# Substitutions in a minibinder against a Parcubacteria lactamase

Target, a lactamase from the Parcubacteria group: MIITYHGGECLKFSQGDTTLVLNPHDKKSSFGGVRFGANVVAVSLHHPDFNATESITGNPFVIDTPGEYEVGEVGVRGYGILVNYDGEPRYNTIYQIHFEGINIVHLGALQDVDIDPKILGEFGDIDILILPIGGGDVLQVPAAAKLATKLEAHAVIPVHYDKAALTAFLKELDSAAQPLEKFTIKKKDLEALQGEVVVLSA

Starting binder: MKTLDVKDFKDLEDVEVFYEDGYLTFIAPEETAEEVLEKLRKAGMTIIVDEEYSEGLKPIRVPIPEENVKGEV

The two are predicted to dock like this:
């Protein structure tokens, strides 16, 4: 499986003929626009920072609400959490994705470390945790680092940050991670990792 | 492009099937729901599973054009 980061909370996951995109940002967003092909698009928040599904080619199946979805080889579970984002109450969807035998959790625009224990109980053994660290309407660095440690994921991918937030996050976790253009991984390689911070360059 | 024939589900006990708003919907008891899911997976369908809403019934929805659904619903 190959993972790339495109700024904001946007990631692309690919294997063979299957491509999943999370949280494509719009041209109107401060993150700018993106344009990819995909089979599946998942949207954590109804906001231009997350929901530019019309810029994704290939007639993707769009997931933008909590629930359980099976689309080809991709399994998706979404859990709704109320947040305040860009001055308004909105539903943030935490996504749990099963793809290539890998259990991926993307926290979306989470702003509070207190996740409902019923939701936490559904995560299981997390292979890859994706979480915002940039502060403001999302988790701040100290809280994000604490949550990443608590969840005990094999790999941790920070998203939604500026350079200062990334530097502080790496310091909090005592990580020497260097930016990668892509993360190429298999299930068995993740099992050897414990709290490995993976920085993907946009 | 993919088609479903409702007759392939006729032997399942207590399954309701209807088409509405671009979705073929199956309402089934939990035990029978797994059989519905397996048939749909084998057919390569996109599957949405809703929260249980009453008496152990599990709504399963398949996005599919109405013209691609065969048999009476």

All structures were computer models, and the effects on binding were predicted from them rather than measured.

1. In the T46→L design, predicted recognition of the target was far poorer than in the starting binder. T46, in a binder loop, had rested against target F61, whereas the leucine design could not be placed reliably on the target. Leucine usually suits an aromatic neighbor, so the site may have needed threonine's smaller size, β-branched shape or hydroxyl group. T46 was kept.

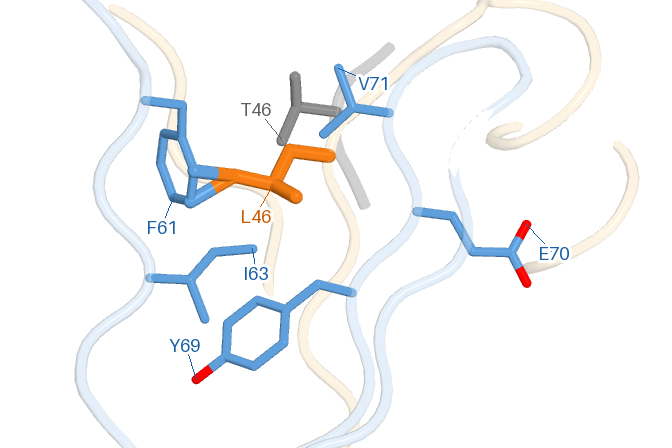
T46→L near target F61, I63, Y69, E70 and V71, with the old side chain in gray, the new one in orange and target residues in blue. Throughout, dashed lines are the polar contacts of just the one model drawn; the discussion ignores those that don't recur across predictions.

2. The binder was changed by L37→R, and predicted binding was enhanced over the start. L37, on helix 2, had made no lasting contact with the target. Arginine formed salt bridges with target E68 and E70, and the gain probably came from its long, positively charged side chain reaching these acidic strand residues. This became the best design so far.

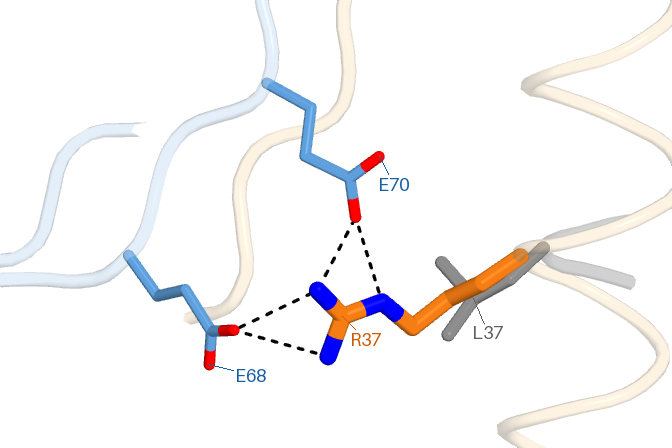
L37→R with target E68 and E70.

3. Modelling placed the combination of R41→Y, I47→V and V49→I far below the best design so far. R41 on helix 2 had formed a salt bridge with target E70. On binder strand 3, I47 and V49 had made backbone hydrogen bonds with target E70 and E68, respectively, and lain against those same residues. The new design had no dependable binding position and was dropped. Losing the positive charge was a plausible cause, though the strand substitutions may also have contributed.

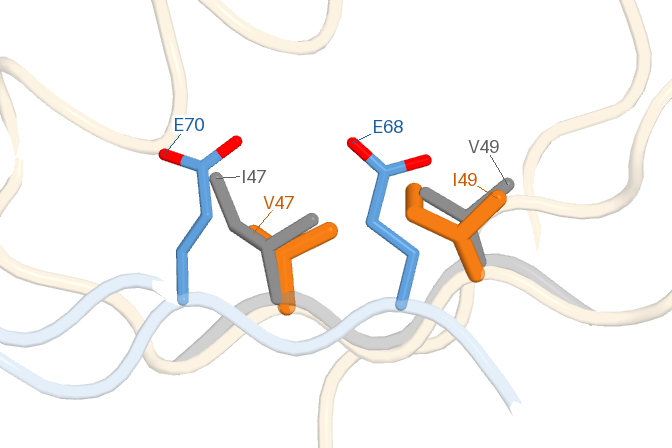
I47→V and V49→I overlaid on the earlier design's pose, with target E68 and E70.

4. Carrying I48→M, E51→Q and P63→L, the binder was predicted to be weaker than the best design so far. M48 on strand 3 still lay against target F61 and Y69. Loop residue E51 had only grazed target P66, while Q51 met target G67, and L63 on strand 4 made fuller contact with target F61 than proline had. Binder T46 also reached target V71. These added contacts did not explain the decline, and none of the substitutions was kept.

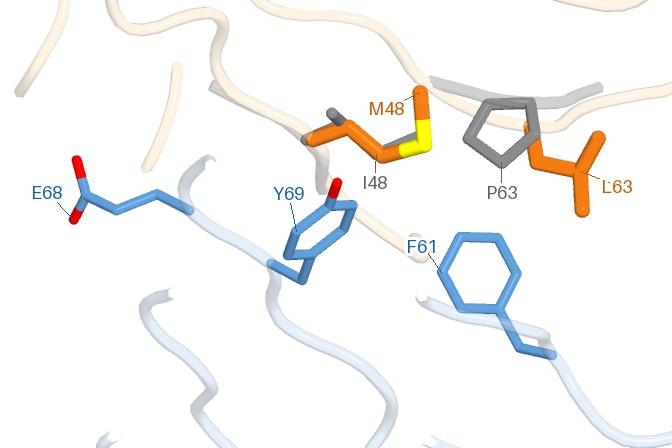
I48→M and P63→L with target F61, E68 and Y69.

5. With R41→K and V49→F, computed recognition was poorer than in the best design so far. Lysine lost the salt bridge with target E70 and only brushed that residue, G72 and E73. F49 kept the backbone bond to target E68 and spread across both E68 and E70. Binder K58 gained a salt bridge with target E68, but binder R37 lost its own, and I47 no longer leaned on target E70. The shorter lysine and crowding by the aromatic ring could each have hurt. Both were discarded.

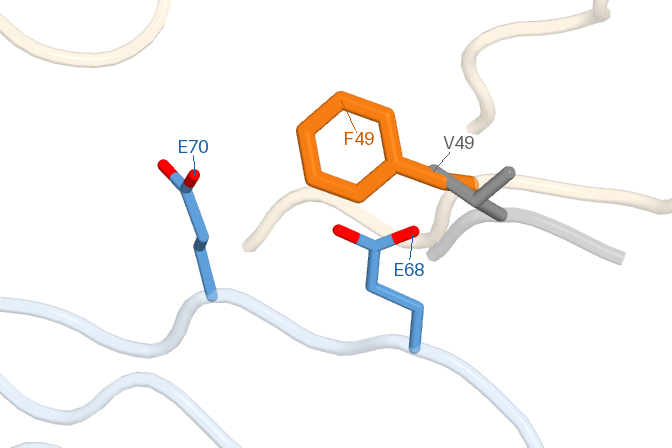
V49→F with target E68 and E70.

6. The substitutions I47→A and V49→L impaired predicted binding relative to the best design so far. The backbone bonds of strand 3 survived, but alanine gave up isoleucine's packing against target E70, which L49 now touched along with target E68. Binder R41 gained contact with target E73, while R37 lost its salt bridge with target E68. As in design 5, a larger residue at position 49 may have displaced R37, although neither design isolated that effect. The pair was not retained.

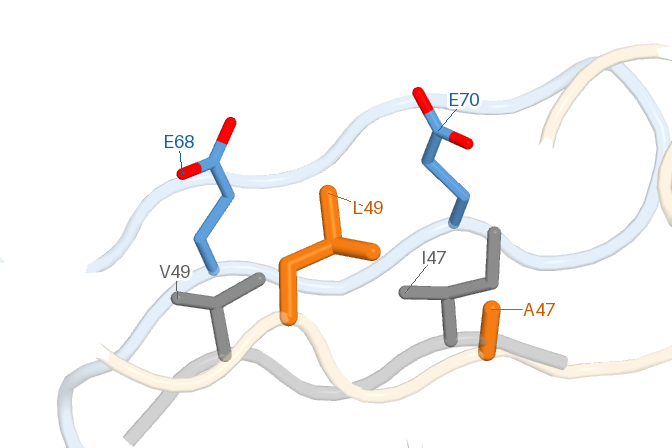
I47→A and V49→L with target E68 and E70.

7. The prediction for V17→I with T32→M was about level with the best design so far. Neither position 17 on binder strand 1 nor position 32 on helix 2 engaged the target consistently, before or after, which fitted the lack of a clear effect. Design 2 remained the base.

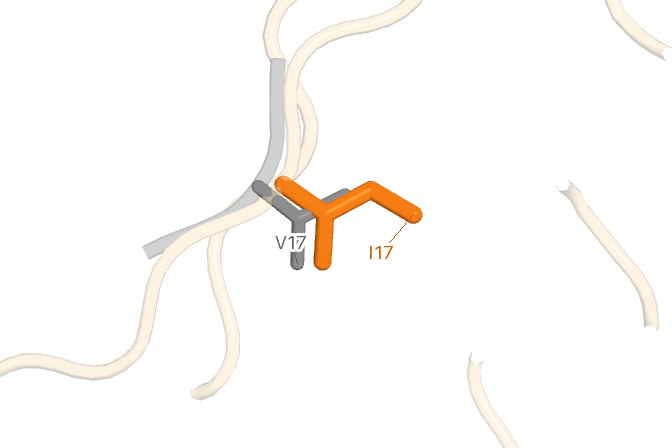
V17→I, with no target residue close enough to draw.

8. Carrying D50→P, E51→P and G71→S, the binder was expected to be stronger than the best design so far. All three lay in loops. Where E51 had only skimmed target P66, P51 settled against it, while binder positions 50 and 71 had no persistent contact in either form. The prolines may have stiffened the loop after strand 3, and removing acidic side chains may have eased repulsion from the target's glutamates. No single substitution could be credited, and all three were carried forward.

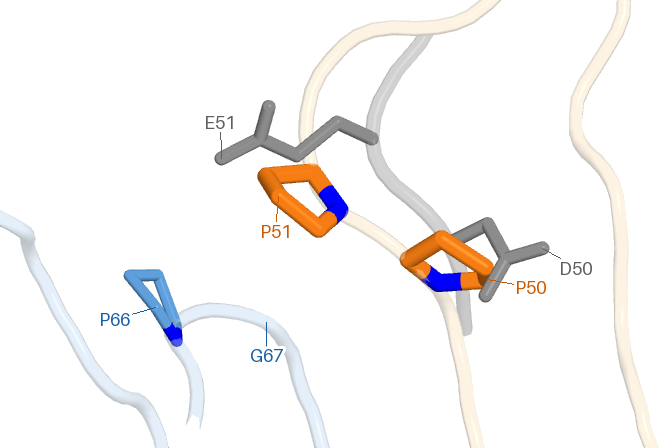
E51→P and D50→P with target P66 and G67.

9. In the design with V49→I, P51→V and V73→F, modelled recognition was poorer than in the best design so far. I49 preserved the backbone bond and packing with target E68, V51 still met target P66, and the binder's last residue, 73, stayed out of steady contact. The contacts therefore offered no explanation, although losing proline's rigidity was one possibility. Design 8 remained the base.

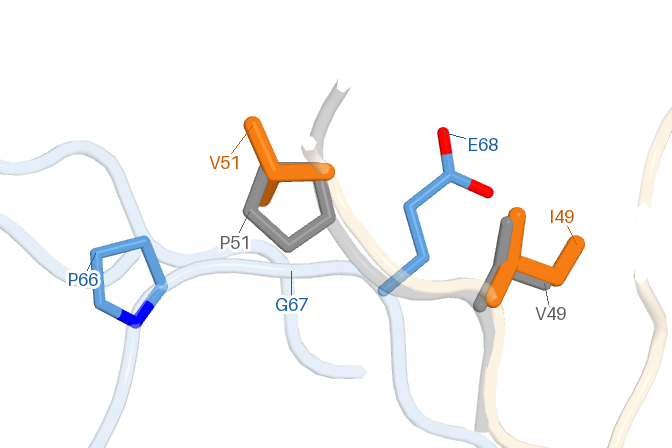
V49→I and P51→V with target P66, G67 and E68.

10. The binder was changed by T32→M and P59→L, and predicted binding improved on the best design so far. Neither position, on helix 2 and strand 4 respectively, held a contact with the target before or after, so any benefit was presumably indirect, perhaps through the binder's own fold. T32→M had made little difference alongside V17→I in design 7, which hinted at a role for P59→L without establishing one. Both were carried forward.

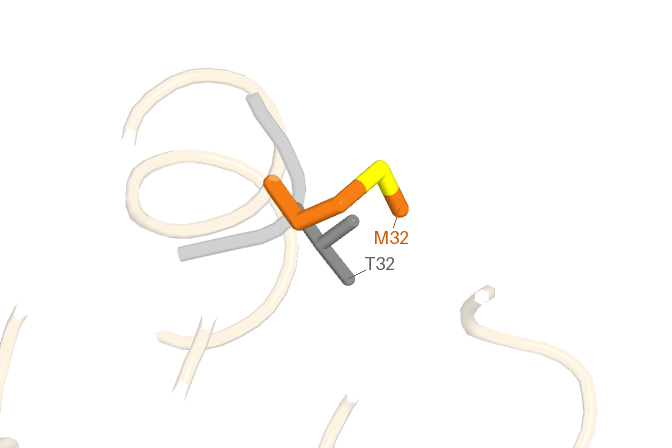
T32→M, with no target residue close enough to draw.

11. Modelling placed R41→K below the best design so far. The salt bridge from helix 2 to target E70 dwindled to a glancing contact, as in design 5, but here the substitution stood alone. Positive charge was apparently not enough: arginine reaches farther than lysine, and its flat guanidinium group pairs well with a carboxylate. R41 was kept.

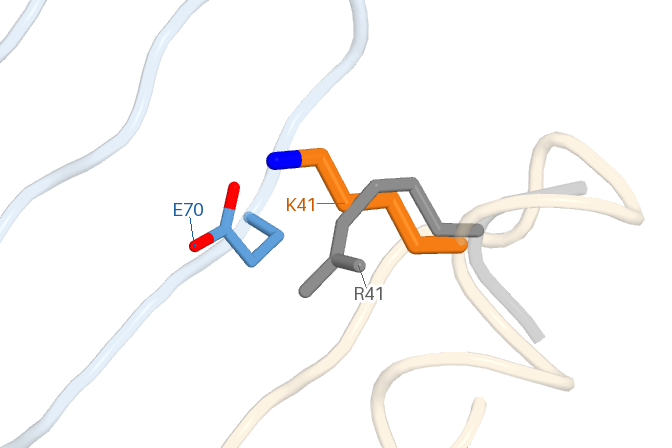
R41→K with target E70.

12. With I47→L and P63→V, the binder was predicted to be far weaker than the best design so far. I47 had held target E70 through backbone bonding and packing, while P63 had only grazed target F61. No trustworthy arrangement of the complex emerged afterward. Leucine favors strands less than isoleucine does, and replacing proline could have reshaped strand 4, but the two effects could not be separated. Both substitutions were dropped.

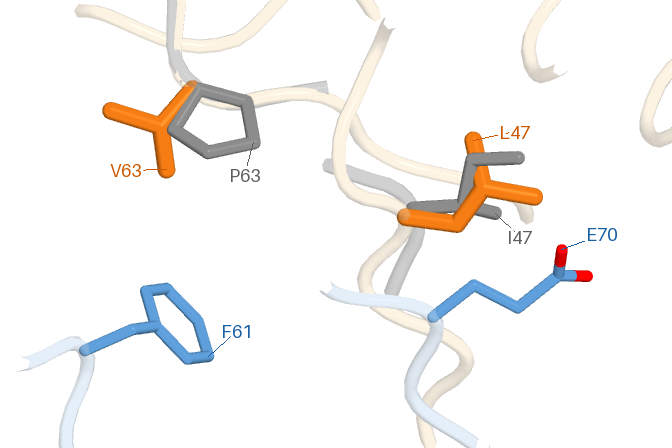
I47→L and P63→V overlaid on the earlier design's pose, with target F61 and E70.

13. In the design with V49→R, P50→K and P51→V, predicted recognition was far poorer than in the best design so far. V49 had supplied the backbone bond to target E68, P50 had lightly touched target G67, and P51 had rested on target P66 and G67. The altered binder could not be positioned with confidence and was set aside. Positive charge might seem suited to this acidic surface, but any attraction was perhaps outweighed by losing a strand-favoring valine and the rigid prolines.

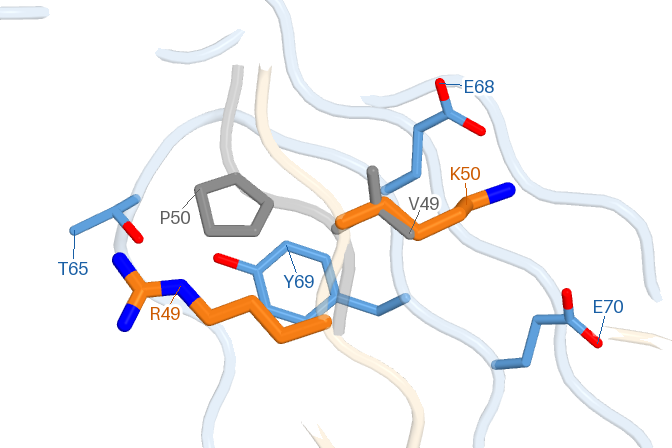
V49→R and P50→K overlaid on the earlier design's pose, with target T65, E68, Y69 and E70.

14. The binder was changed by I48→L and V49→R, and computed binding was severely impaired relative to the best design so far. I48 had sat against target F61 and Y69, beside the backbone bond from V49 to target E68. After the change, the binder's placement was uncertain. Removing adjacent β-branched residues may have unsettled strand 3. V49→R was shared with design 13 but had not been tested alone, and neither substitution was kept.

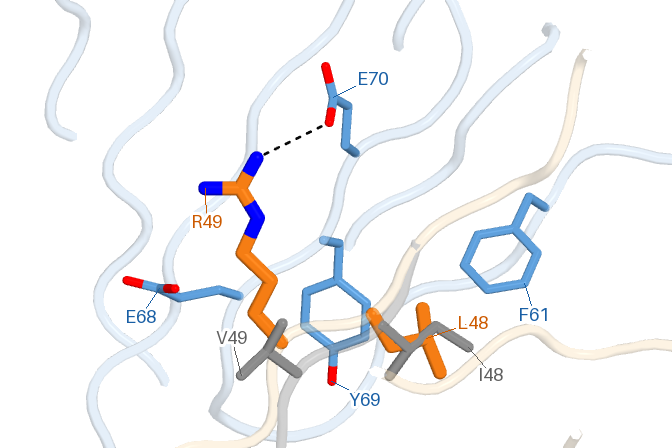
V49→R and I48→L with target F61, E68, Y69 and E70.

15. The prediction for E66→R was roughly level with the best design so far. This binder loop position made no sustained target contact as either glutamate or arginine. Set beside design 2, this suggested that added positive charge helped when it could reach an acidic partner. The substitution was not adopted.

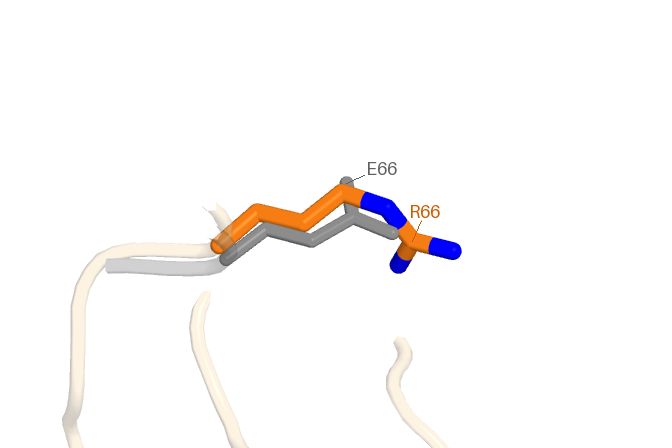
E66→R, with no target residue close enough to draw.

16. Carrying I48→V and V49→A, the binder was expected to be weaker than the best design so far. V48 still touched target F61 and Y69, and A49 kept the backbone bond to target E68, but binder P51 came away from target P66. The smaller side chains probably buried less surface, and alanine may have supported the strand less well. Both were discarded.

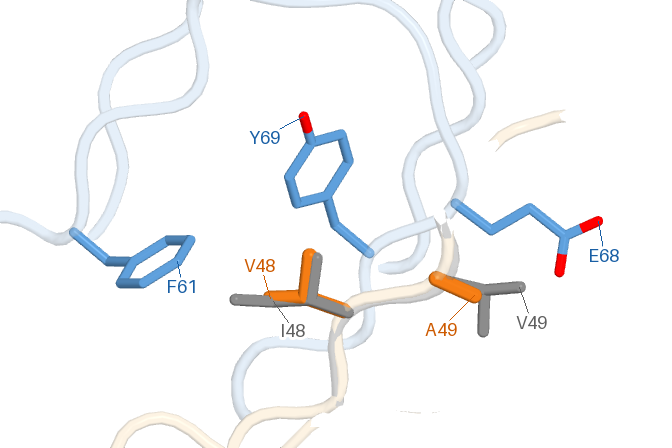
I48→V and V49→A with target F61, E68 and Y69.

17. In the R41→E design, predicted recognition was far poorer than in the best design so far. The arginine that had bridged to target E70 became a residue of the same charge as its partner, and the model no longer gave a reliable complex. Repulsion would explain why this cost more than lysine had in design 11. R41 was kept.

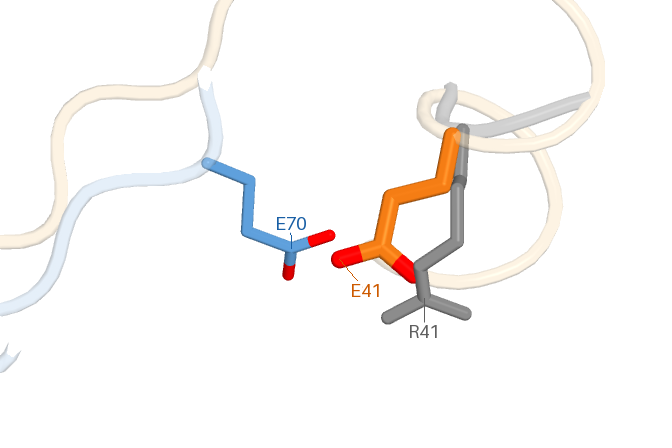
R41→E overlaid on the earlier design's pose, with target E70.

Design 10 was the best overall, carrying T32→M, L37→R, D50→P, E51→P, P59→L and G71→S. It was predicted to bind far better than the starting binder, and its interface was modelled with confidence.

Final binder: MKTLDVKDFKDLEDVEVFYEDGYLTFIAPEEMAEEVREKLRKAGMTIIVPPEYSEGLKLIRVPIPEENVKSEV

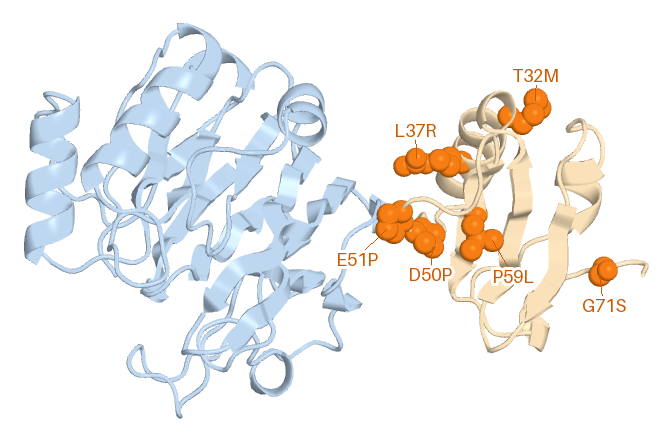
The final complex, with the target in pale blue, the binder in pale orange and side chains that differ from the start as orange spheres.

The predictions favored a binder that paired its strand 3 with the target's strand, through backbone bonds from I47 to target E70 and from V49 to target E68. Compact, β-branched side chains suited this stretch, with T46 against target F61 and I48 against target F61 and Y69. On helix 2, arginine was favored at position 37, bridging to target E68 and E70, and at position 41, bridging to target E70. Prolines at binder positions 50 and 51 belonged to a favorable combination, with P51 resting on target P66 and G67.

The predictions argued against lysine and especially glutamate at binder position 41, and against leucine at 46. Every design that altered binder positions 47 to 49 also fared worse, whether the side chains grew, shrank or gained charge, although those substitutions always came in combination. The favored approach was to leave that strand intact and place arginines beside it, within reach of the target's glutamates.